Researcher: A lone histidine sits on a strand in the middle of this site, with leucines close by. The target is a fibrinogen C-terminal domain-containing protein from Drosophila gunungcola, possibly just one domain of it, and the binder is a nanobody, numbered sequentially along its chain.

Target sequence: MTIQKRFDGSLSFDRKWEDYKIGFGHIQSEFFIGLEAINRITERHQHELLISITDINGQSAHALYENFQIGRENEGYALKSLGKYSGLAGDFLSHQLHKKFTTLDKNNDANYNLNCARDGNGGYWYNGCMDKNLNAKYYASGFPWGQTMLRSIIMMIRPK

Starting nanobody: QVQLQESGGGLVQAGGSLRLSCKASGIIFSTFTMTWYRQAPGKERELVALITTDGRIFTVDSVKGRFTISRDNVQNTVYLEMNNLKPEDTAVYYCNAEETERRLSYWGQGTQVTVSS

Backbone model:
């Protein structure tokens, strides 16, 4: 089940809490399925999370987390579990474990006074301001990813 | 020396079937996650299906129910069974082998699949 796609920057990810809660975009194009849907699905059964990334040079890799779950809205949709990591995309989510989701209009990052989601950076499970953010602003060729750029991502979940 | 060799591509009519194979040598195949990617002309390489070392499978929505990934750890081979092929499935298909602890990634040369209407 695909929960997010980015590949051309046609859809803004600079969205408020309510948009991240209910989802935005179209399933045949770029989209985010919504934090509420992800919570309902992952709360009922254990799920694995696959993140496939492709950089601006066409190089592809994946990250696999074997027990992905997020909390309810009253828990800030916190990243509750990830499970064992594998793949060559890098373990870029484990530092976000137990962090609440933050958007431009709702700062849930208790360890940081600035709202890192402002200035077009998108909503995310911030742990301070970060250089590897799947929801970062998409420029002409892609979006920032550490010292490189990503062109596309696909996020998928499956029941365990 | 590591080699991944894809085979089984070709020209097929819409609605037809193909079975792709990727035979690996020079690796401990059972420790690698195996993935099929495809690249149509003028498009980015995209994930098609992935199978982990212990047989867990991810398949993209556009081919779900039509394509099946499997592996044979005795023959050191990963397969892609493609049924009900459509013209939009036309691409070069690549196999990839990844092993996390040693940070290894290997690619095959690709096999062409062409689906005519």
């Amino acid at each position: 089940m695909t929960i997010q796609k980015r590949f051309d920057g046609s859809l803004s990810f600079d969205r408020k809490w309510e948009d991240y809660k209910i989802g935005f975009g179209h399933i045949q194009s770029e989209f985010f399925i919504g934090l509420e849907a992800i919570n309902r699905i992952t709360e009922r059964h254990q799920h694995e999370l696959l993140i496939s990334i492709t950089d601006i040079n066409g190089q592809s890799a994946h990250a696999l987390y074997e027990n992905f779950q997020i909390g309810r809205e009253n828990e800030g949709y916190a990243l509750k579990s990830l499970g064992k990591y594998s793949g060559l995309a890098g373990d870029f989510l484990s530092h976000q474990l137990h962090k609440k989701f933050t958007t431009l209009d709702k700062n849930n990052d208790a360890n940081y006074n600035l709202n890192c989601a402002r200035d077009g950076n998108g909503g995310y499970w911030y742990n301070g301001c970060m250089d590897k953010n799947l929801n970062a602003k998409y420029y002409a060729s892609g979006f920032p990813w550490g010292q490189t750029m990503l062109r596309s991502i696909i996020m998928m979940i499956r029941p365990k | 020396q590591v080699q991944l060799q894809e085979s089984g591509g070709g020209l097929v009519q819409a609605g037809g079937s193909l079975r792709l194979s990727c035979k690996a040598s020079g690796i401990i195949f059972s420790t690698f996650t195996m993935t099929w990617y495809r690249q149509a002309p003028g498009k980015e390489r995209e994930l098609v299906a992935l199978i982990t070392t212990d047989g867990r499978i991810f398949t993209v929505d556009s081919v779900k129910g039509r394509f099946t990934i499997s592996r044979d750890n005795v023959q050191n081979t990963v397969y892609l069974e493609m049924n009900n092929l459509k013209p939009e499935d036309t691409a070069v298909y690549y196999c990839n082998a990844e092993e996390t602890e040693r940070r290894l990634s290997y690619w095959g040369q690709g096999t062409q699949v062409t689906v005519s209407s």

Modeller: That histidine is the target's H62. All the structures here are computed, not measured, and so is every verdict on whether binding rises, falls or holds. Each mutant is compared with the reference, meaning the best design so far.

Researcher: In the binder's CDR2, F58 rests against the target's L50, L64, M156 and R158. Is F58->Y expected to increase affinity?

Modeller: No, a decrease is expected. The tyrosine hydrogen-bonds to the target's E48 but loses M156. This largely greasy patch seems to suit a plain ring better than one with a hydroxyl to accommodate.

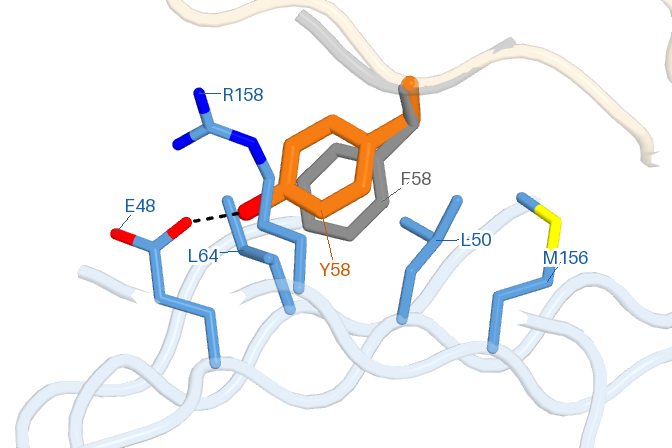
F58->Y, with the old side chain gray, the new one orange, and target residues E48, L50, L64, M156 and R158 blue. Dashes in these pictures mark polar contacts in a single prediction; the text follows the consensus of the predictions, so the two can differ.

Researcher: Next door, the binder's I57 makes a backbone hydrogen bond to the target's R158. Does the I57->P mutant bind more tightly or more loosely?

Modeller: Neither; it is predicted to bind about as well, so the reference stays. The bond survives, and the binder's F58 gains contact with the target's E48. Proline keeps a backbone carbonyl, which may be all that bond requires.

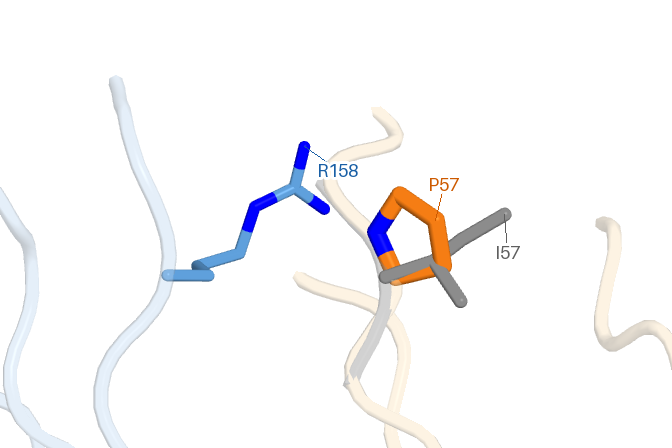
I57->P beside the target's R158.

Researcher: In CDR3, T100 lies against the target's S86 and G87 and hydrogen-bonds to the G87 backbone. Is T100->G a stronger or weaker binder?

Modeller: Much weaker, by prediction, with no reliable docking arrangement. Glycine removes the hydroxyl and methyl and makes the chain more flexible, which could cost CDR3 its hold on that target loop.

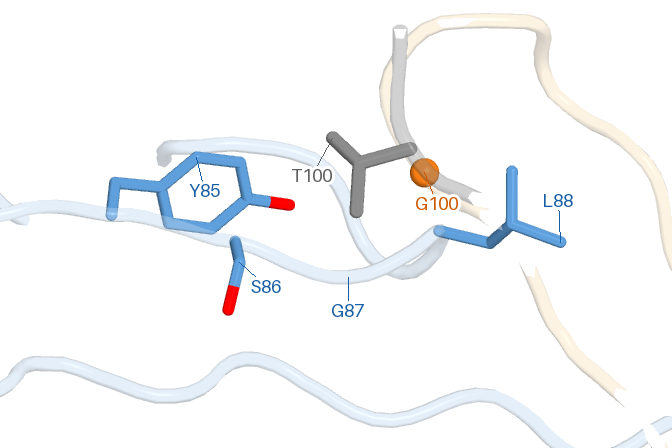
T100->G with the target's Y85, S86, G87 and L88.

Researcher: L104, also in CDR3, only grazes the target's L88. If L104->F were built, would it beat the reference?

Modeller: Probably not; it is predicted to fall short. The phenylalanine makes the same faint contact, and the binder's V60 gains one with the target's I154. The contacts don't explain the drop.

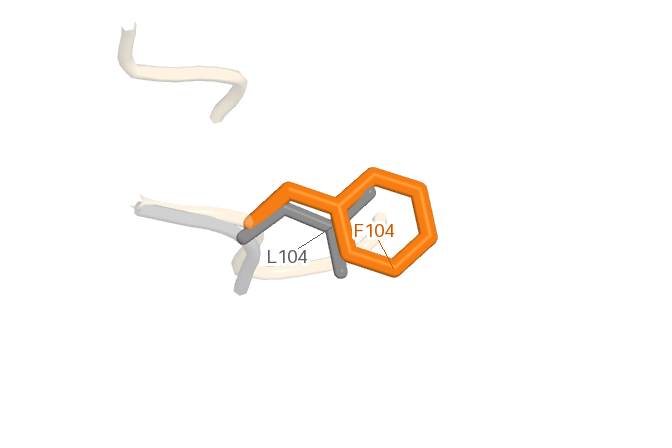
L104->F, with no target residue near enough to draw.

Researcher: The binder's own L50, in CDR2, sits against the target's L50 and H62. Does L50->P improve binding?

Modeller: No, the prediction is a large regression, and the complex cannot be modelled with confidence. Proline lacks a backbone NH and fits poorly in strands, so it may distort the support for CDR2.

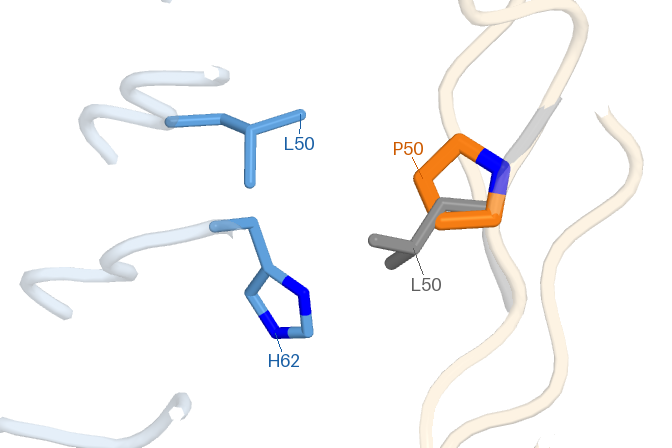
L50->P, laid onto the earlier design's pose, with the target's L50 and H62.

Researcher: Back to the binder's T100, on the target's S86 and G87. What's the binding outcome of T100->L?

Modeller: A large predicted reduction, with no dependable placement on the target. Leucine offers bulk but no hydroxyl. Taken with glycine, that suggests the spot needs a small side chain that can hydrogen-bond.

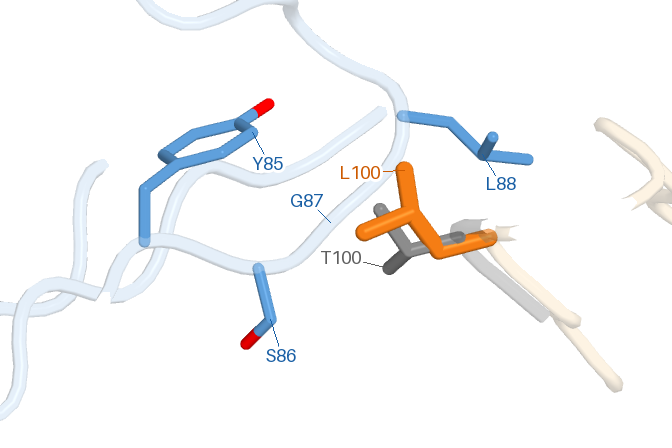
T100->L with the target's Y85, S86, G87 and L88.

Researcher: In CDR1, T33 contacts the target's H62. Is T33->M expected to raise affinity?

Modeller: Yes, an increase is expected, and this mutant becomes the reference. The methionine lightly brushes the target's L64, S86 and G87, while the binder's E98 loses its packing against H62. A long, flexible side chain may fit better between strand and loop, though such faint contacts are thin evidence.

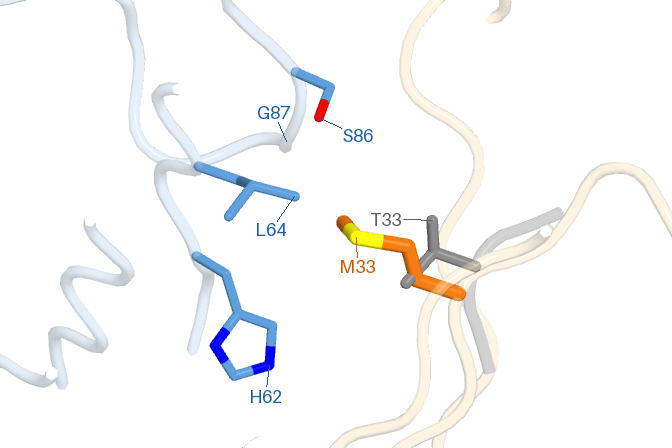
T33->M with the target's H62, L64, S86 and G87.

Researcher: With M33 in place, the binder's L104 still just skims the target's L88. Is L104->V tighter or looser than the reference?

Modeller: Looser, in the prediction. Valine skims L88 too, and the binder's T35 gains contact with the target's H62. Since larger and smaller replacements both lose, leucine may help shape CDR3 itself.

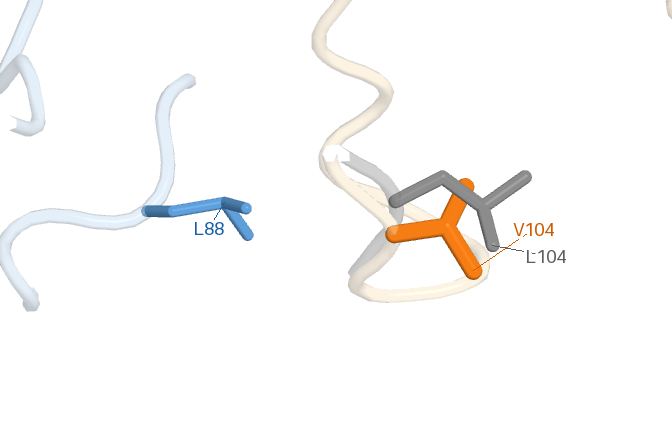
L104->V near the target's L88.

Researcher: S105 in CDR3 also has only a glancing contact with the target's L88. Is S105->P stronger or weaker?

Modeller: It is computed to be far weaker, and no trustworthy bound arrangement emerges. So little contact can't account for that; proline may force an unsuitable bend in CDR3.

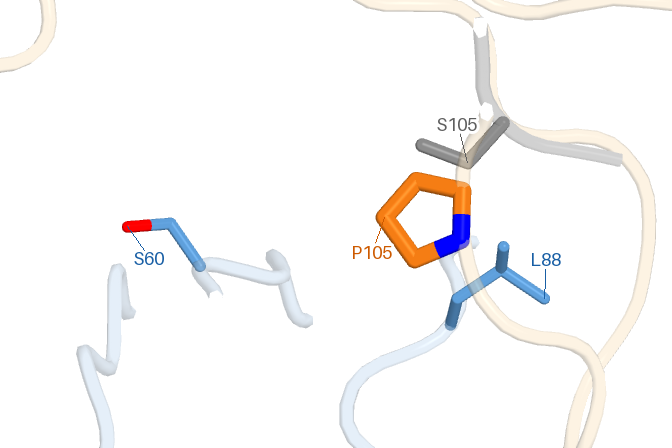
S105->P with the target's S60 and L88.

Researcher: Would S105->V, at that same position on the edge of the target's L88, beat the reference?

Modeller: Probably not; it is predicted to fall far short, again without a convincing complex. Valine leaves the backbone NH intact, so the problem goes beyond proline. Serine's small size or its hydroxyl may be what the loop needs.

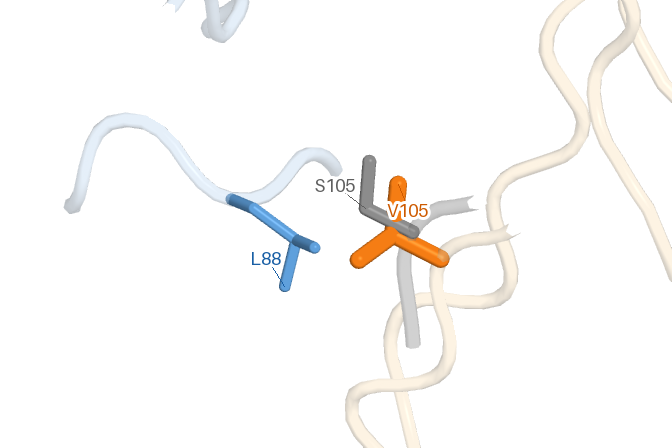
S105->V near the target's L88.

Researcher: In this reference, the binder's T100 touches the target's S86 and still hydrogen-bonds to the G87 backbone. Is T100->G an improvement here?

Modeller: No, a large regression is predicted, and the binder's position is once more uncertain. The dependence on threonine appears to hold with either residue at binder position 33.

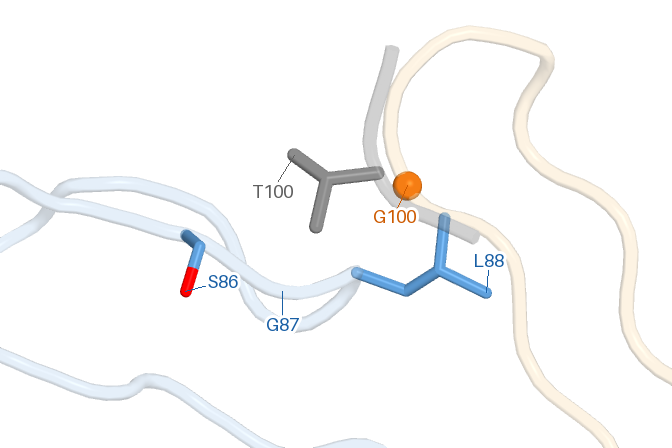
T100->G with the target's S86, G87 and L88.

Researcher: Its CDR3 neighbour E99 scarcely reaches the target's L88. What comes of E99->I?

Modeller: A large reduction in predicted binding, with no credible docked structure. The contacts offer no explanation. Swapping a charged side chain for a branched, greasy one could alter the loop's conformation.

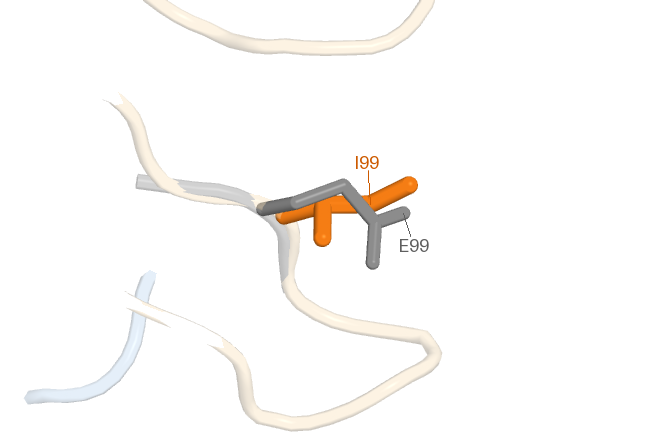
E99->I, with no target residue near enough to draw.

Researcher: The binder's I57 still has its backbone bond to the target's R158. Should I57->L increase affinity?

Modeller: No, a decrease is expected, although the bond remains. Leucine branches farther from the backbone than isoleucine and may restrain CDR2 less, but the contacts show no cause.

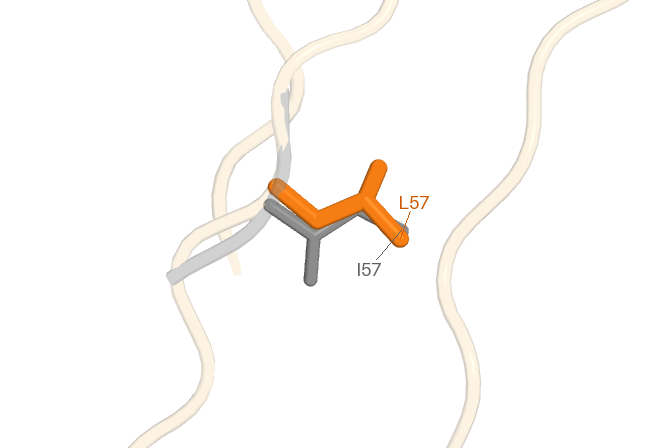
I57->L, with no target residue near enough to draw.

Researcher: The binder's M33 lightly touches the target's L64, S86 and G87. Does M33->I bind more tightly or more loosely?

Modeller: More loosely, according to the model. Isoleucine brushes only the target's H62 and S86. Like the original threonine, it is short and branches near the backbone, so methionine's reach seems to matter more than greasiness alone.

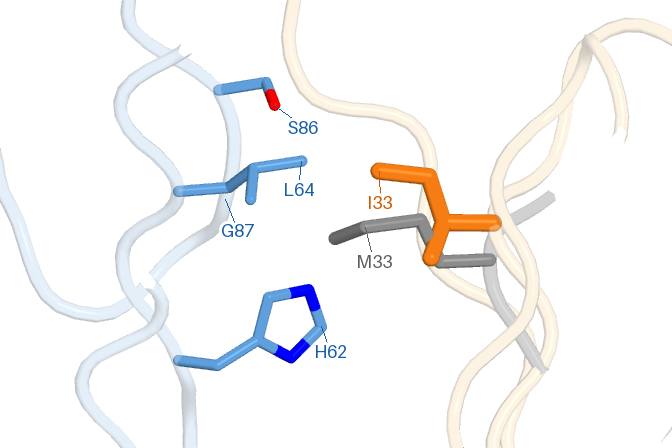
M33->I with the target's H62, L64, S86 and G87.

Researcher: Take I57 again, bonded through its backbone to the target's R158. With M33 present, is I57->P stronger or weaker?

Modeller: Stronger, by prediction, so P57 joins M33 in the reference. The bond persists, and the only new feature is an unfavorable-looking approach of the binder's R56 to the target's K160, both positive. Proline may steady CDR2, but the contacts don't reveal why it helps now when it was neutral alongside T33.

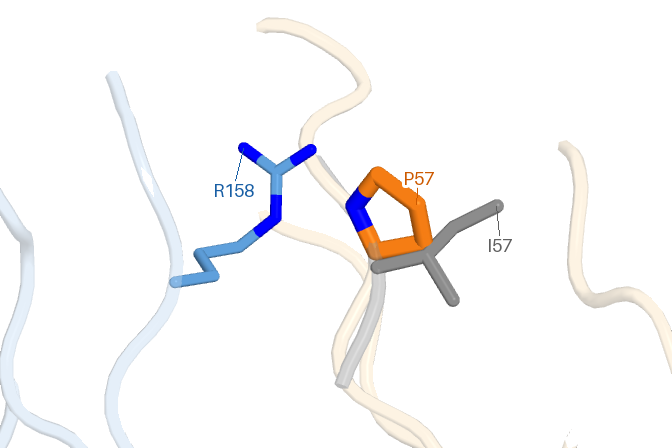
I57->P beside the target's R158.

Researcher: F58 now follows a proline and still nestles against the target's L50, L64, M156 and R158. Would F58->Y beat this reference?

Modeller: Probably not; the prediction puts it far behind. Tyrosine again bonds to the target's E48 and gives up M156. The binder's L47 gains contact with the target's H62, and its R56 is no longer close to K160, yet neither change rescues it. Losing M156 both times suggests the hydroxyl unseats the ring.

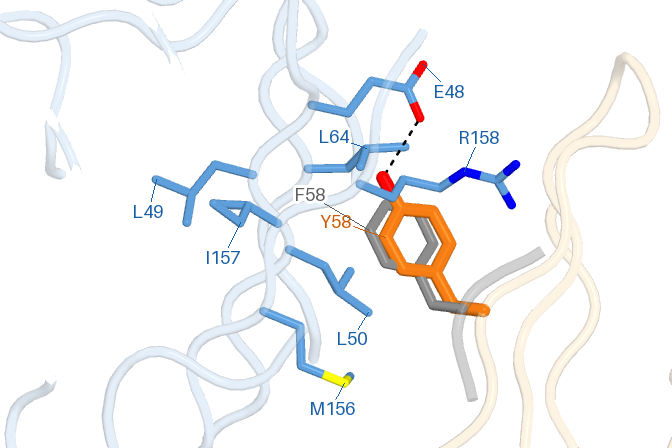
F58->Y with target residues including E48, L50, L64, M156 and R158.

Researcher: The binder's L50 remains against the target's L50 and H62. Does L50->V represent an improvement?

Modeller: Yes, a large predicted improvement, and it is carried forward. Valine keeps both contacts while its surroundings rearrange. The binder's M33 settles against the target's H62, and its T35 hydrogen-bonds to that histidine as its Y37 stops doing so. The binder's T52 gains a hydrogen bond to the target's R158, while its R56 loses packing with E48 and a salt bridge to E66. Valine is smaller than leucine and, unlike proline, suits a strand, so it plausibly lets the surfaces close up without distortion.

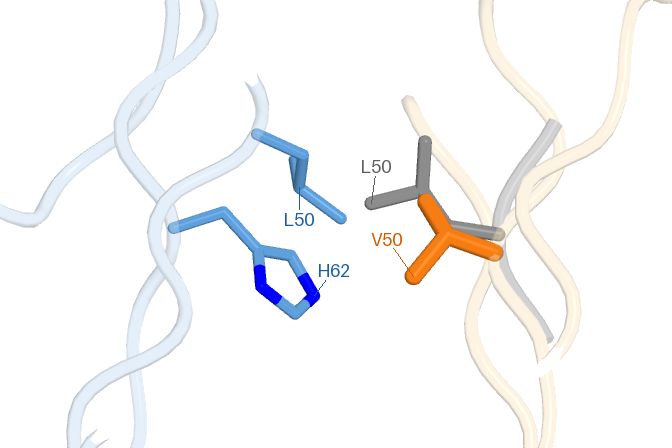
L50->V with the target's L50 and H62.

Researcher: Which design comes out best overall?

Modeller: The one combining T33->M, L50->V and I57->P. It is predicted to bind far better than the start, with a confidently modelled interface.

Final nanobody: QVQLQESGGGLVQAGGSLRLSCKASGIIFSTFMMTWYRQAPGKERELVAVITTDGRPFTVDSVKGRFTISRDNVQNTVYLEMNNLKPEDTAVYYCNAEETERRLSYWGQGTQVTVSS

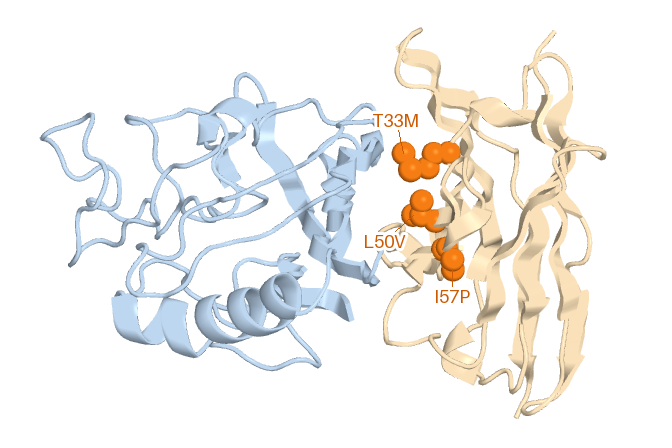
The whole final complex, with the target pale blue, the binder pale orange, and side chains that differ from the start as orange spheres.

Researcher: What does this target want from a binder?

Modeller: The predictions favor close, mostly nonpolar packing around the target's H62 and L50. On the binder, that means a compact valine at 50 and a long methionine at 33, with T35 supplying a hydrogen bond to the histidine. They favor phenylalanine at 58 against the target's L50, L64, M156 and R158, and proline at 57, at least in company with M33.

Across the target's S86 to L88 loop, they favor threonine at binder position 100, small and able to bond to the G87 backbone, with the binder's E98 and R103 against L88. Polar pairs complete the modelled interface: binder E44 with target R151, binder R56 with target E48, and binder T52 with target R158, though no mutant tests these directly.

They disfavor tyrosine at binder position 58, proline at 50, leucine at 57, a short branched residue at 33, and glycine or leucine at 100. They also favor leaving the binder's E99, L104 and S105 alone: these hardly meet the target, yet every replacement tried there lowers predicted binding.